# Side-chain changes in a minibinder against a Rhodohalobacter plasmid stabilization protein

The target is a plasmid stabilization protein from Rhodohalobacter.

Target sequence: MASREVIWTKTAAKQRRFILKYWVEKTGSSDFSLSLLYESEERIDQLLSHPYSGQKADYPDTRVLSLGHFSIFYKIIKNNIVITAFWDNRQDPKKLIKELRKEE

Starting binder sequence: MSPLRRLRFLLRLFSRPRRRFRRVIRRVRRRIRRGFSDDPEDLRDLIESLFPFFLYADDDLSDETLAEILEAQIRRAARRARRRRRRRR

The predicted pose of the binder on its target:
């Protein structure tokens, strides 16, 4: 049986990169953004062993991990973890729904 | 996570969308193995030098241009590491 993999959608990858850029620019340092990058990768990597550990999201067939003020949205497709959004929880929720629809 | 593991994660993320980065990543790993530095401060300095290019390398830069920039950053970090070792002796 094929091993489980983590797959990032283009949308989710761009969302995380935008957030990382924002914090480098806001703080003048890479420290927070590097920490967020590594912590997000560790949390997502835990899904390889526990794919259903995220809470069910208010969007069909989608689960969410909390990471501080951020949420990581994912689906399980053919045994793979597909990251569909990386979101700052302080942003407009209507925008989040729009972004999740892009990954249907 | 150790600085070396952090560097390896960053380089893997660089290489995911682009085939040519696998070659640059092999070069970086080989240079680290051949004695770039085992000092955590030097490895953190290299990470800090490369990370902005991870953030700001969008689809408009050619893979060749980005590889050249990354290699220049590695050379600069190596020179800083050599200076740091001399001052500490």

Every structure and binding outcome described here comes from computation rather than experiment.

## Y56F

Carrying Y56F, the binder is predicted to hold the target more strongly than the starting design does. Tyr56, on the binder's third helix, lies against target Lys21 and hydrogen-bonds to target Glu25. Phenylalanine gives up that bond but rests against Lys21, Val24 and Glu25 of the target, while binder Phe9 gains a contact with target Leu37.

The hydroxyl appears dispensable, perhaps because water can satisfy the glutamate just as well. This mutant becomes the working design.

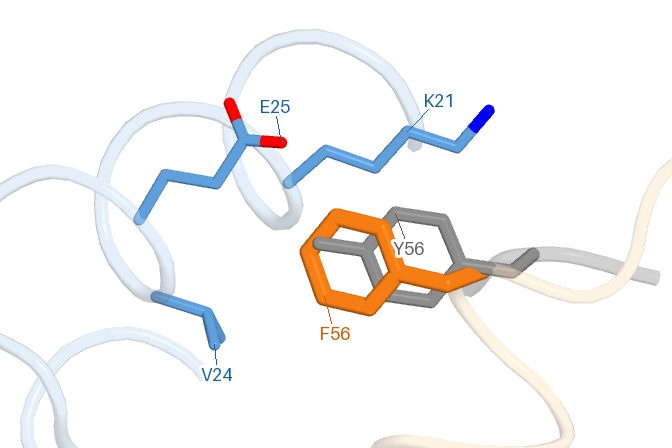
Y56F beside target Lys21, Val24 and Glu25, with the old side chain in gray, the new one in orange and target residues in blue. The close-ups each come from a single predicted structure, whose polar contacts are dashed; only those that persist from model to model count as bonds in the text.

## L55D

With L55D in place, predicted binding is far worse. Leu55, on the binder's third helix, nestles against target Leu20, Lys21 and Val24, and its backbone hydrogen-bonds to target Arg17. The aspartate mutant has no reliable modelled arrangement on the target. A short, charged side chain probably cannot cover this largely nonpolar patch and is costly to strip of water. Leu55 stays.

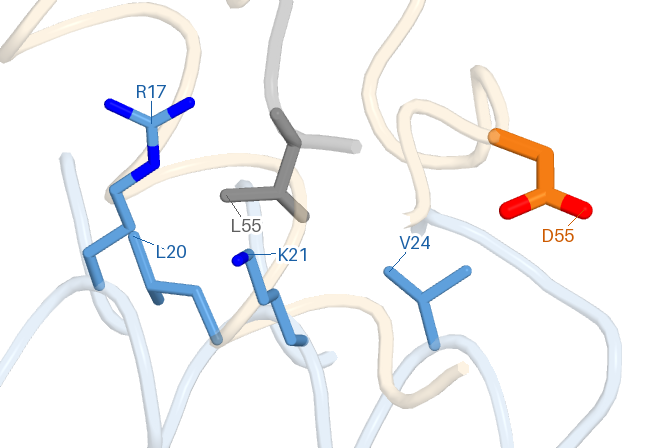
L55D, overlaid on the earlier design's pose, with target Arg17, Leu20, Lys21 and Val24.

## I47M+L55Q

For the I47M+L55Q mutant, binding is expected to be much weaker than the working design's. Both changes fall on the binder's third helix, where Ile47 meets target Leu34 and Leu55 covers the patch around target Leu20 and Val24. The mutant cannot be placed with confidence. Methionine is more flexible than isoleucine and glutamine more polar than leucine, so either or both could be responsible. Neither is kept.

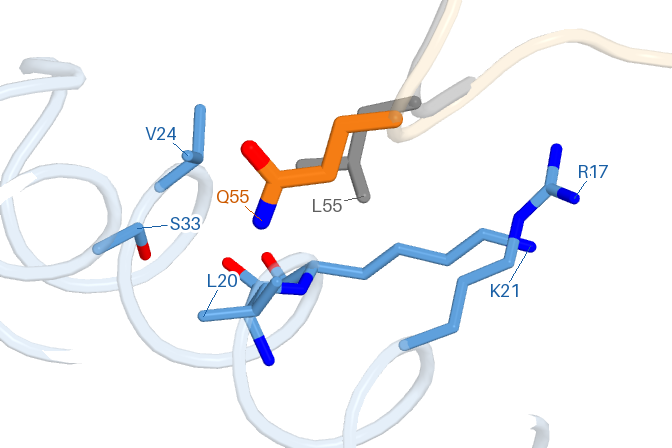
L55Q from the double mutant, superimposed on the earlier pose, with target Arg17, Leu20, Lys21, Val24 and Ser33.

## L55E

In short, the prediction for L55E is far worse. The contacts of binder Leu55 with target Leu20, Lys21 and Val24 give way to an ill-defined complex. Glutamate reaches one methylene farther than aspartate, but extra length does not seem to make a carboxylate acceptable on this surface. The working design is unchanged.

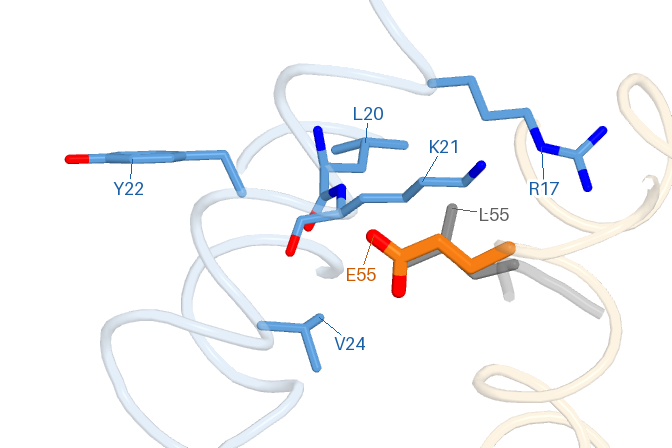
L55E, set onto the earlier pose, with target Arg17, Leu20, Lys21, Tyr22 and Val24.

## F9Y+D59E

As a result of F9Y+D59E, predicted affinity increases. On the binder's first helix, Phe9 touches target Leu37 and Glu41, whereas Tyr9 lies along target Tyr38, Glu41 and Glu42. In a binder loop, Asp59 has no consistent partner, but the longer Glu59 forms a salt bridge with target Arg17. Elsewhere, binder Met1 touches target Glu42, binder Arg5 pairs with the same glutamate, and binder Leu10 meets target Leu37.

A more polar ring plausibly suits the acidic stretch, and a longer acid plausibly reaches the arginine more easily. Their contributions cannot be separated, and both changes enter the working design.

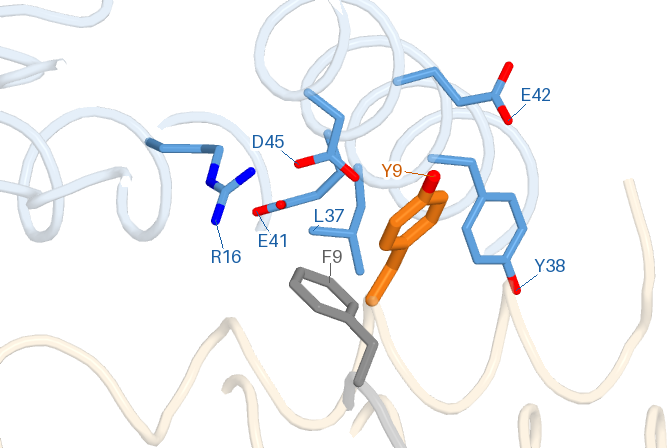
F9Y with target Arg16, Leu37, Tyr38, Glu41, Glu42 and Asp45.

## L13D

Carrying L13D, the binder forms a modelled interaction that roughly matches the working design's. Leu13, on its first helix, touches target Leu20. Asp13 instead forms salt bridges with target Arg16 and Arg17 and contacts target Leu37, while binder Arg18 comes close to the similarly charged target Arg17. The new ion pairs may be offset by this repulsion and by the loss of a hydrophobic side chain. Leu13 is retained.

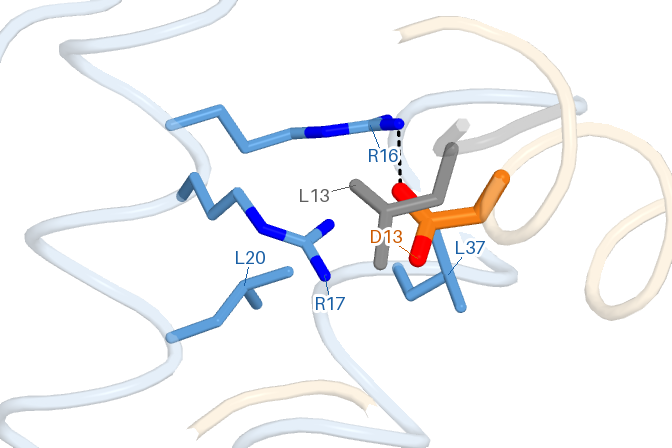
L13D with target Arg16, Arg17, Leu20 and Leu37.

## F51Y

With F51Y in place, the binder is expected to bind much less well. Phe51, on its third helix, sits against target Ser30, Ser33 and Leu34, and the tyrosine mutant finds no dependable binding position. Although the serines might look like partners for a hydroxyl, the ring probably fits too closely to accommodate one. Phe51 stays.

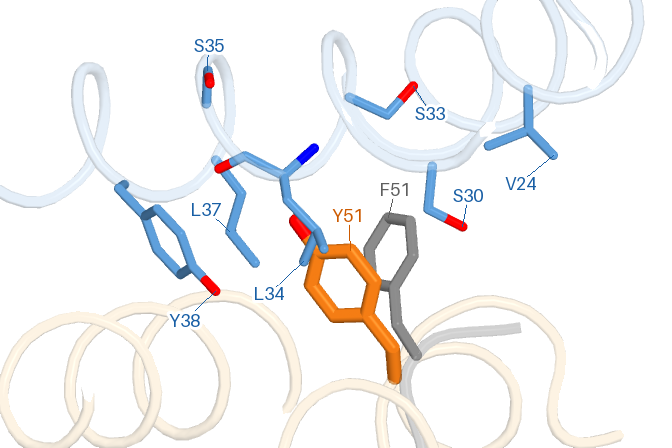
F51Y, overlaid on the earlier pose, with target Val24, Ser30, Ser33, Leu34, Ser35, Leu37 and Tyr38.

## R12L

For the R12L mutant, we would expect weaker binding than the working design's. Arg12, on the binder's first helix, lies against target Glu41 and forms salt bridges with both it and target Asp45. Leucine makes no lasting contact there. Binder Tyr9 picks up a hydrogen bond to Asp45, while binder Leu13 loses touch with target Leu20. The acidic patch seems to favor a long, positive partner, and the change is dropped.

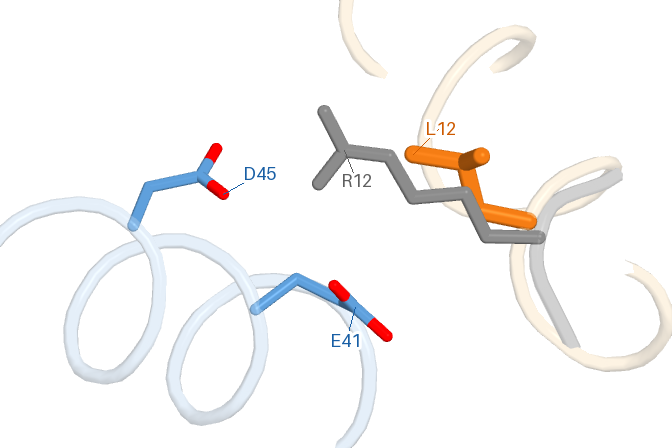
R12L with target Glu41 and Asp45.

## L55V

The computed verdict on L55V is far worse. In the working design, Leu55 rests on target Leu20 and Lys21, but with valine no trustworthy complex emerges. Hydrophobicity alone therefore appears insufficient. Valine is shorter, branches next to the backbone and is less favorable in a helix. Together with the polar replacements, this suggests that the site needs leucine's shape as well as its nonpolar character. Leu55 remains.

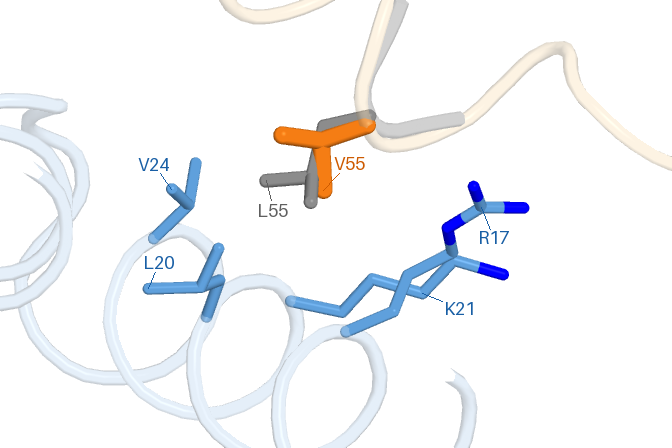
L55V with target Arg17, Leu20, Lys21 and Val24.

## F51S

As a result of F51S, predicted affinity falls sharply. Serine removes the binder ring that covers target Ser30, Ser33 and Leu34, and the mutant's placement becomes uncertain. Since both a small polar residue and a hydroxylated ring fare badly, the site probably calls for a bulky, wholly nonpolar group. The working design keeps Phe51.

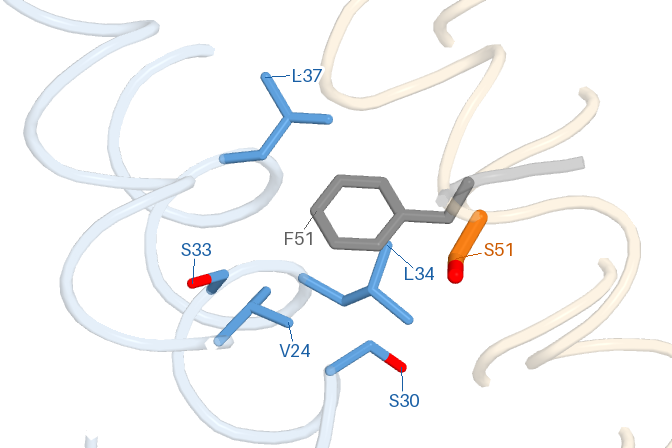
F51S with target Val24, Ser30, Ser33, Leu34 and Leu37.

## F56P

Carrying F56P, the binder is predicted to interact far more weakly than the working design. Binder Phe56 lies over target Lys21, Val24 and Glu25, whereas the proline mutant has no well-defined binding mode. Besides removing the aromatic ring, proline restricts the backbone and lacks an amide hydrogen. It may therefore distort the third helix next to the sensitive binder Leu55. The change is set aside.

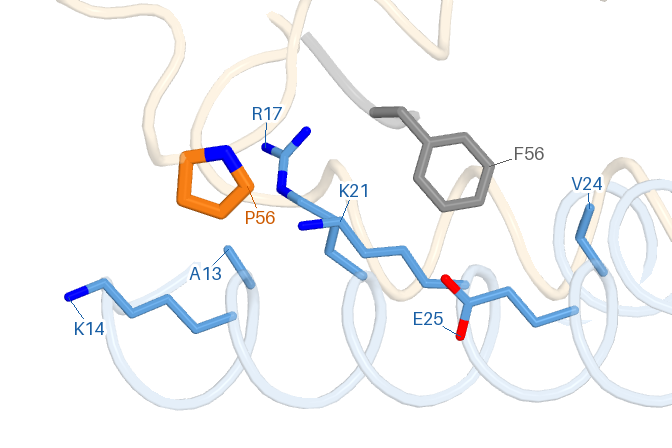
F56P, superimposed on the earlier pose, with target Ala13, Lys14, Arg17, Lys21, Val24 and Glu25.

## L10V

With L10V in place, modelled binding improves. Leu10, on the binder's first helix, presses against target Leu37, while the smaller valine only grazes target Leu34, Leu37 and Tyr38. These contacts do not explain the gain, although less bulk might let neighboring residues settle more comfortably. Val10 joins the working design.

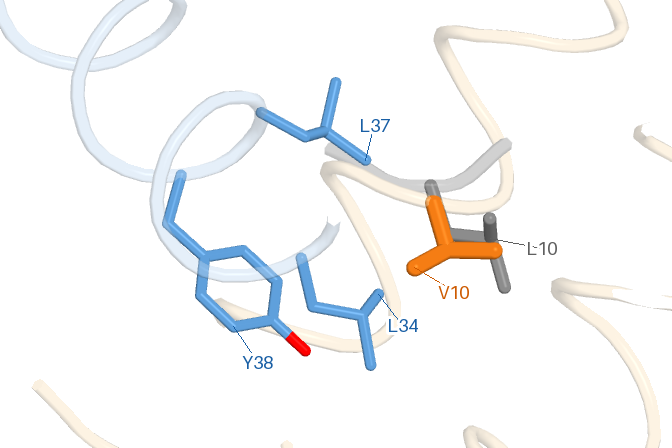
L10V with target Leu34, Leu37 and Tyr38.

## I47R

For the I47R mutant, expected binding is far weaker than the working design's. Binder Ile47 contacts target Leu34, whereas arginine lies against target Tyr38 and hydrogen-bonds to it. Meanwhile, target Glu42 loses its salt bridge with binder Arg5 and its contact with binder Tyr9, and binder Glu59 no longer pairs with target Arg17.

A long, charged residue at this nonpolar site seems to unsettle the wider interface, at a cost that the new hydrogen bond cannot repay. Ile47 stays.

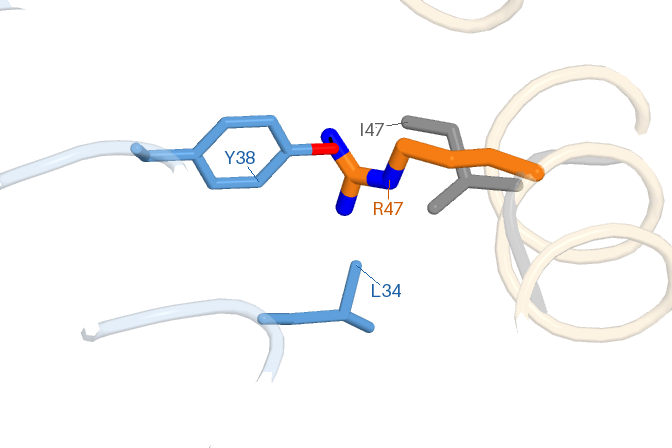
I47R with target Leu34 and Tyr38.

## F56R

In a word, the predicted effect of F56R is neutral. Binder Phe56 touches target Lys21, Val24 and Glu25, while arginine finds no steady partner, even in Glu25. Binder Leu55 regains contact with target Val24, which may compensate. The ring thus appears replaceable, supporting the idea that proline's penalty arises in the backbone. The working design retains Phe56.

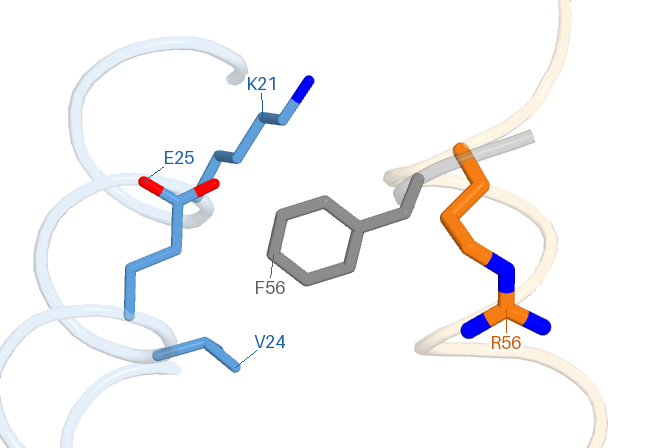
F56R with target Lys21, Val24 and Glu25.

## F54Y

As a result of F54Y, computed affinity rises. Phe54, on the binder's third helix, engages target Arg17 through a backbone hydrogen bond. Tyrosine keeps that bond and also rests against the arginine, and binder Leu55 gains contact with target Val24. Aromatic rings often associate favorably with arginine, so the added packing may account for the improvement. Tyr54 is carried forward.

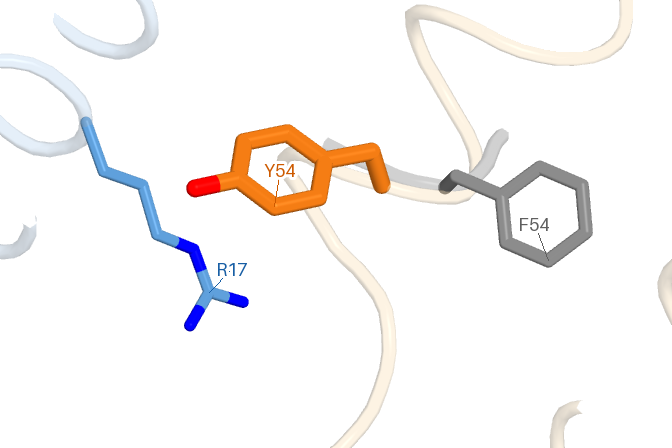
F54Y with target Arg17.

## P17A+P52L

Carrying P17A+P52L, the binder is predicted to be about level with the working design. Its loop residue Pro17 only brushes target Trp8, Lys10 and Ala13, and alanine makes no persistent contact. On its third helix, Pro52 skims target Ser30, whereas leucine settles against target Val24.

Binder Glu48 leaves the like-charged target Asp31 to touch and hydrogen-bond with Ser30, but binder Leu55 loses Val24. Gains and losses may cancel, though the separate effect of each change is unknown. Neither is adopted.

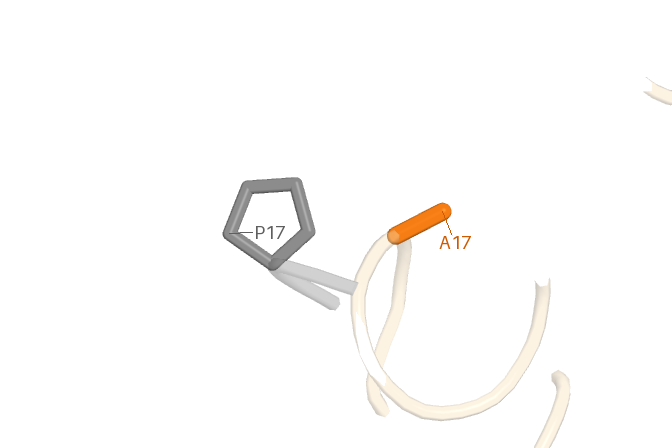
P17A, with the old binder overlaid on the new pose and no target residue near enough to draw.

## I47R in the Tyr54 background

With I47R placed in the working design that now carries Tyr54, predicted binding is again far worse. Binder Ile47 still sits against target Leu34, and this time the arginine mutant cannot be reliably positioned at all. A large penalty in both backgrounds strengthens the inference that this site prefers a compact hydrophobic residue. Ile47 is kept.

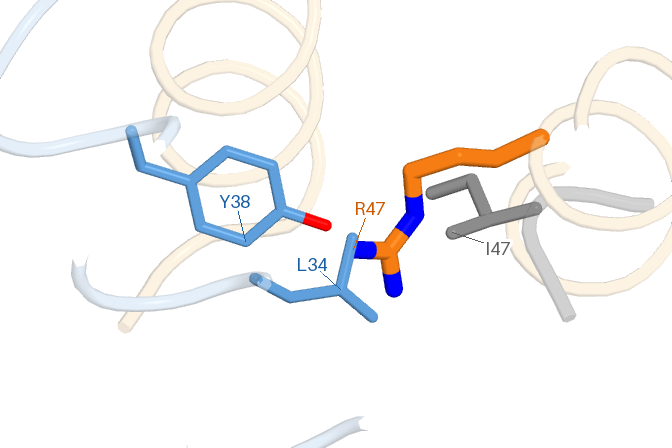
I47R, set onto the earlier pose, with target Leu34 and Tyr38.

## The final design: F9Y+L10V+F54Y+Y56F+D59E

The best design overall carries F9Y+L10V+F54Y+Y56F+D59E. It is predicted to bind far better than the starting design, and its interface is modelled with confidence.

Final binder sequence: MSPLRRLRYVLRLFSRPRRRFRRVIRRVRRRIRRGFSDDPEDLRDLIESLFPFYLFADEDLSDETLAEILEAQIRRAARRARRRRRRRR

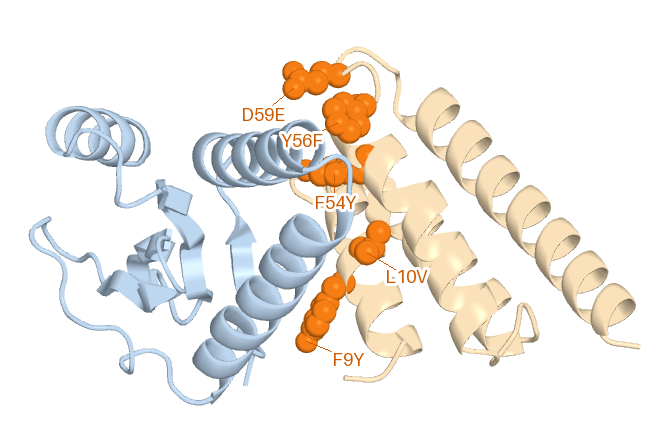
The whole final complex, with the target in pale blue, the binder in pale orange and side chains that differ from the start as orange spheres.

## What the target wants from a binder

The predictions favor a closely fitted nonpolar center on the binder's third helix. Ile47 meets target Leu34, Phe51 spans target Leu20, Ser30, Ser33, Leu34 and Leu37, and Leu55 covers target Leu20, Lys21 and Val24.

Around this center, they favor complementary charges accompanied by aromatic rings. Binder Arg12 pairs with target Glu41 and Asp45, with binder Tyr9 alongside. Target Arg17 is met by the binder's Tyr54, Glu59 and backbone hydrogen bonds, although the benefit of Tyr9 and Glu59 is seen only jointly. Valine is preferred to leucine at binder position 10, while position 13 tolerates aspartate and position 56 tolerates arginine.

The predictions argue against giving the binder arginine at 47, tyrosine or serine at 51, an acid or valine at 55, proline at 56, or leucine in place of the positive charge at 12. At positions 51 and 55, even a conservative change carries a large predicted cost.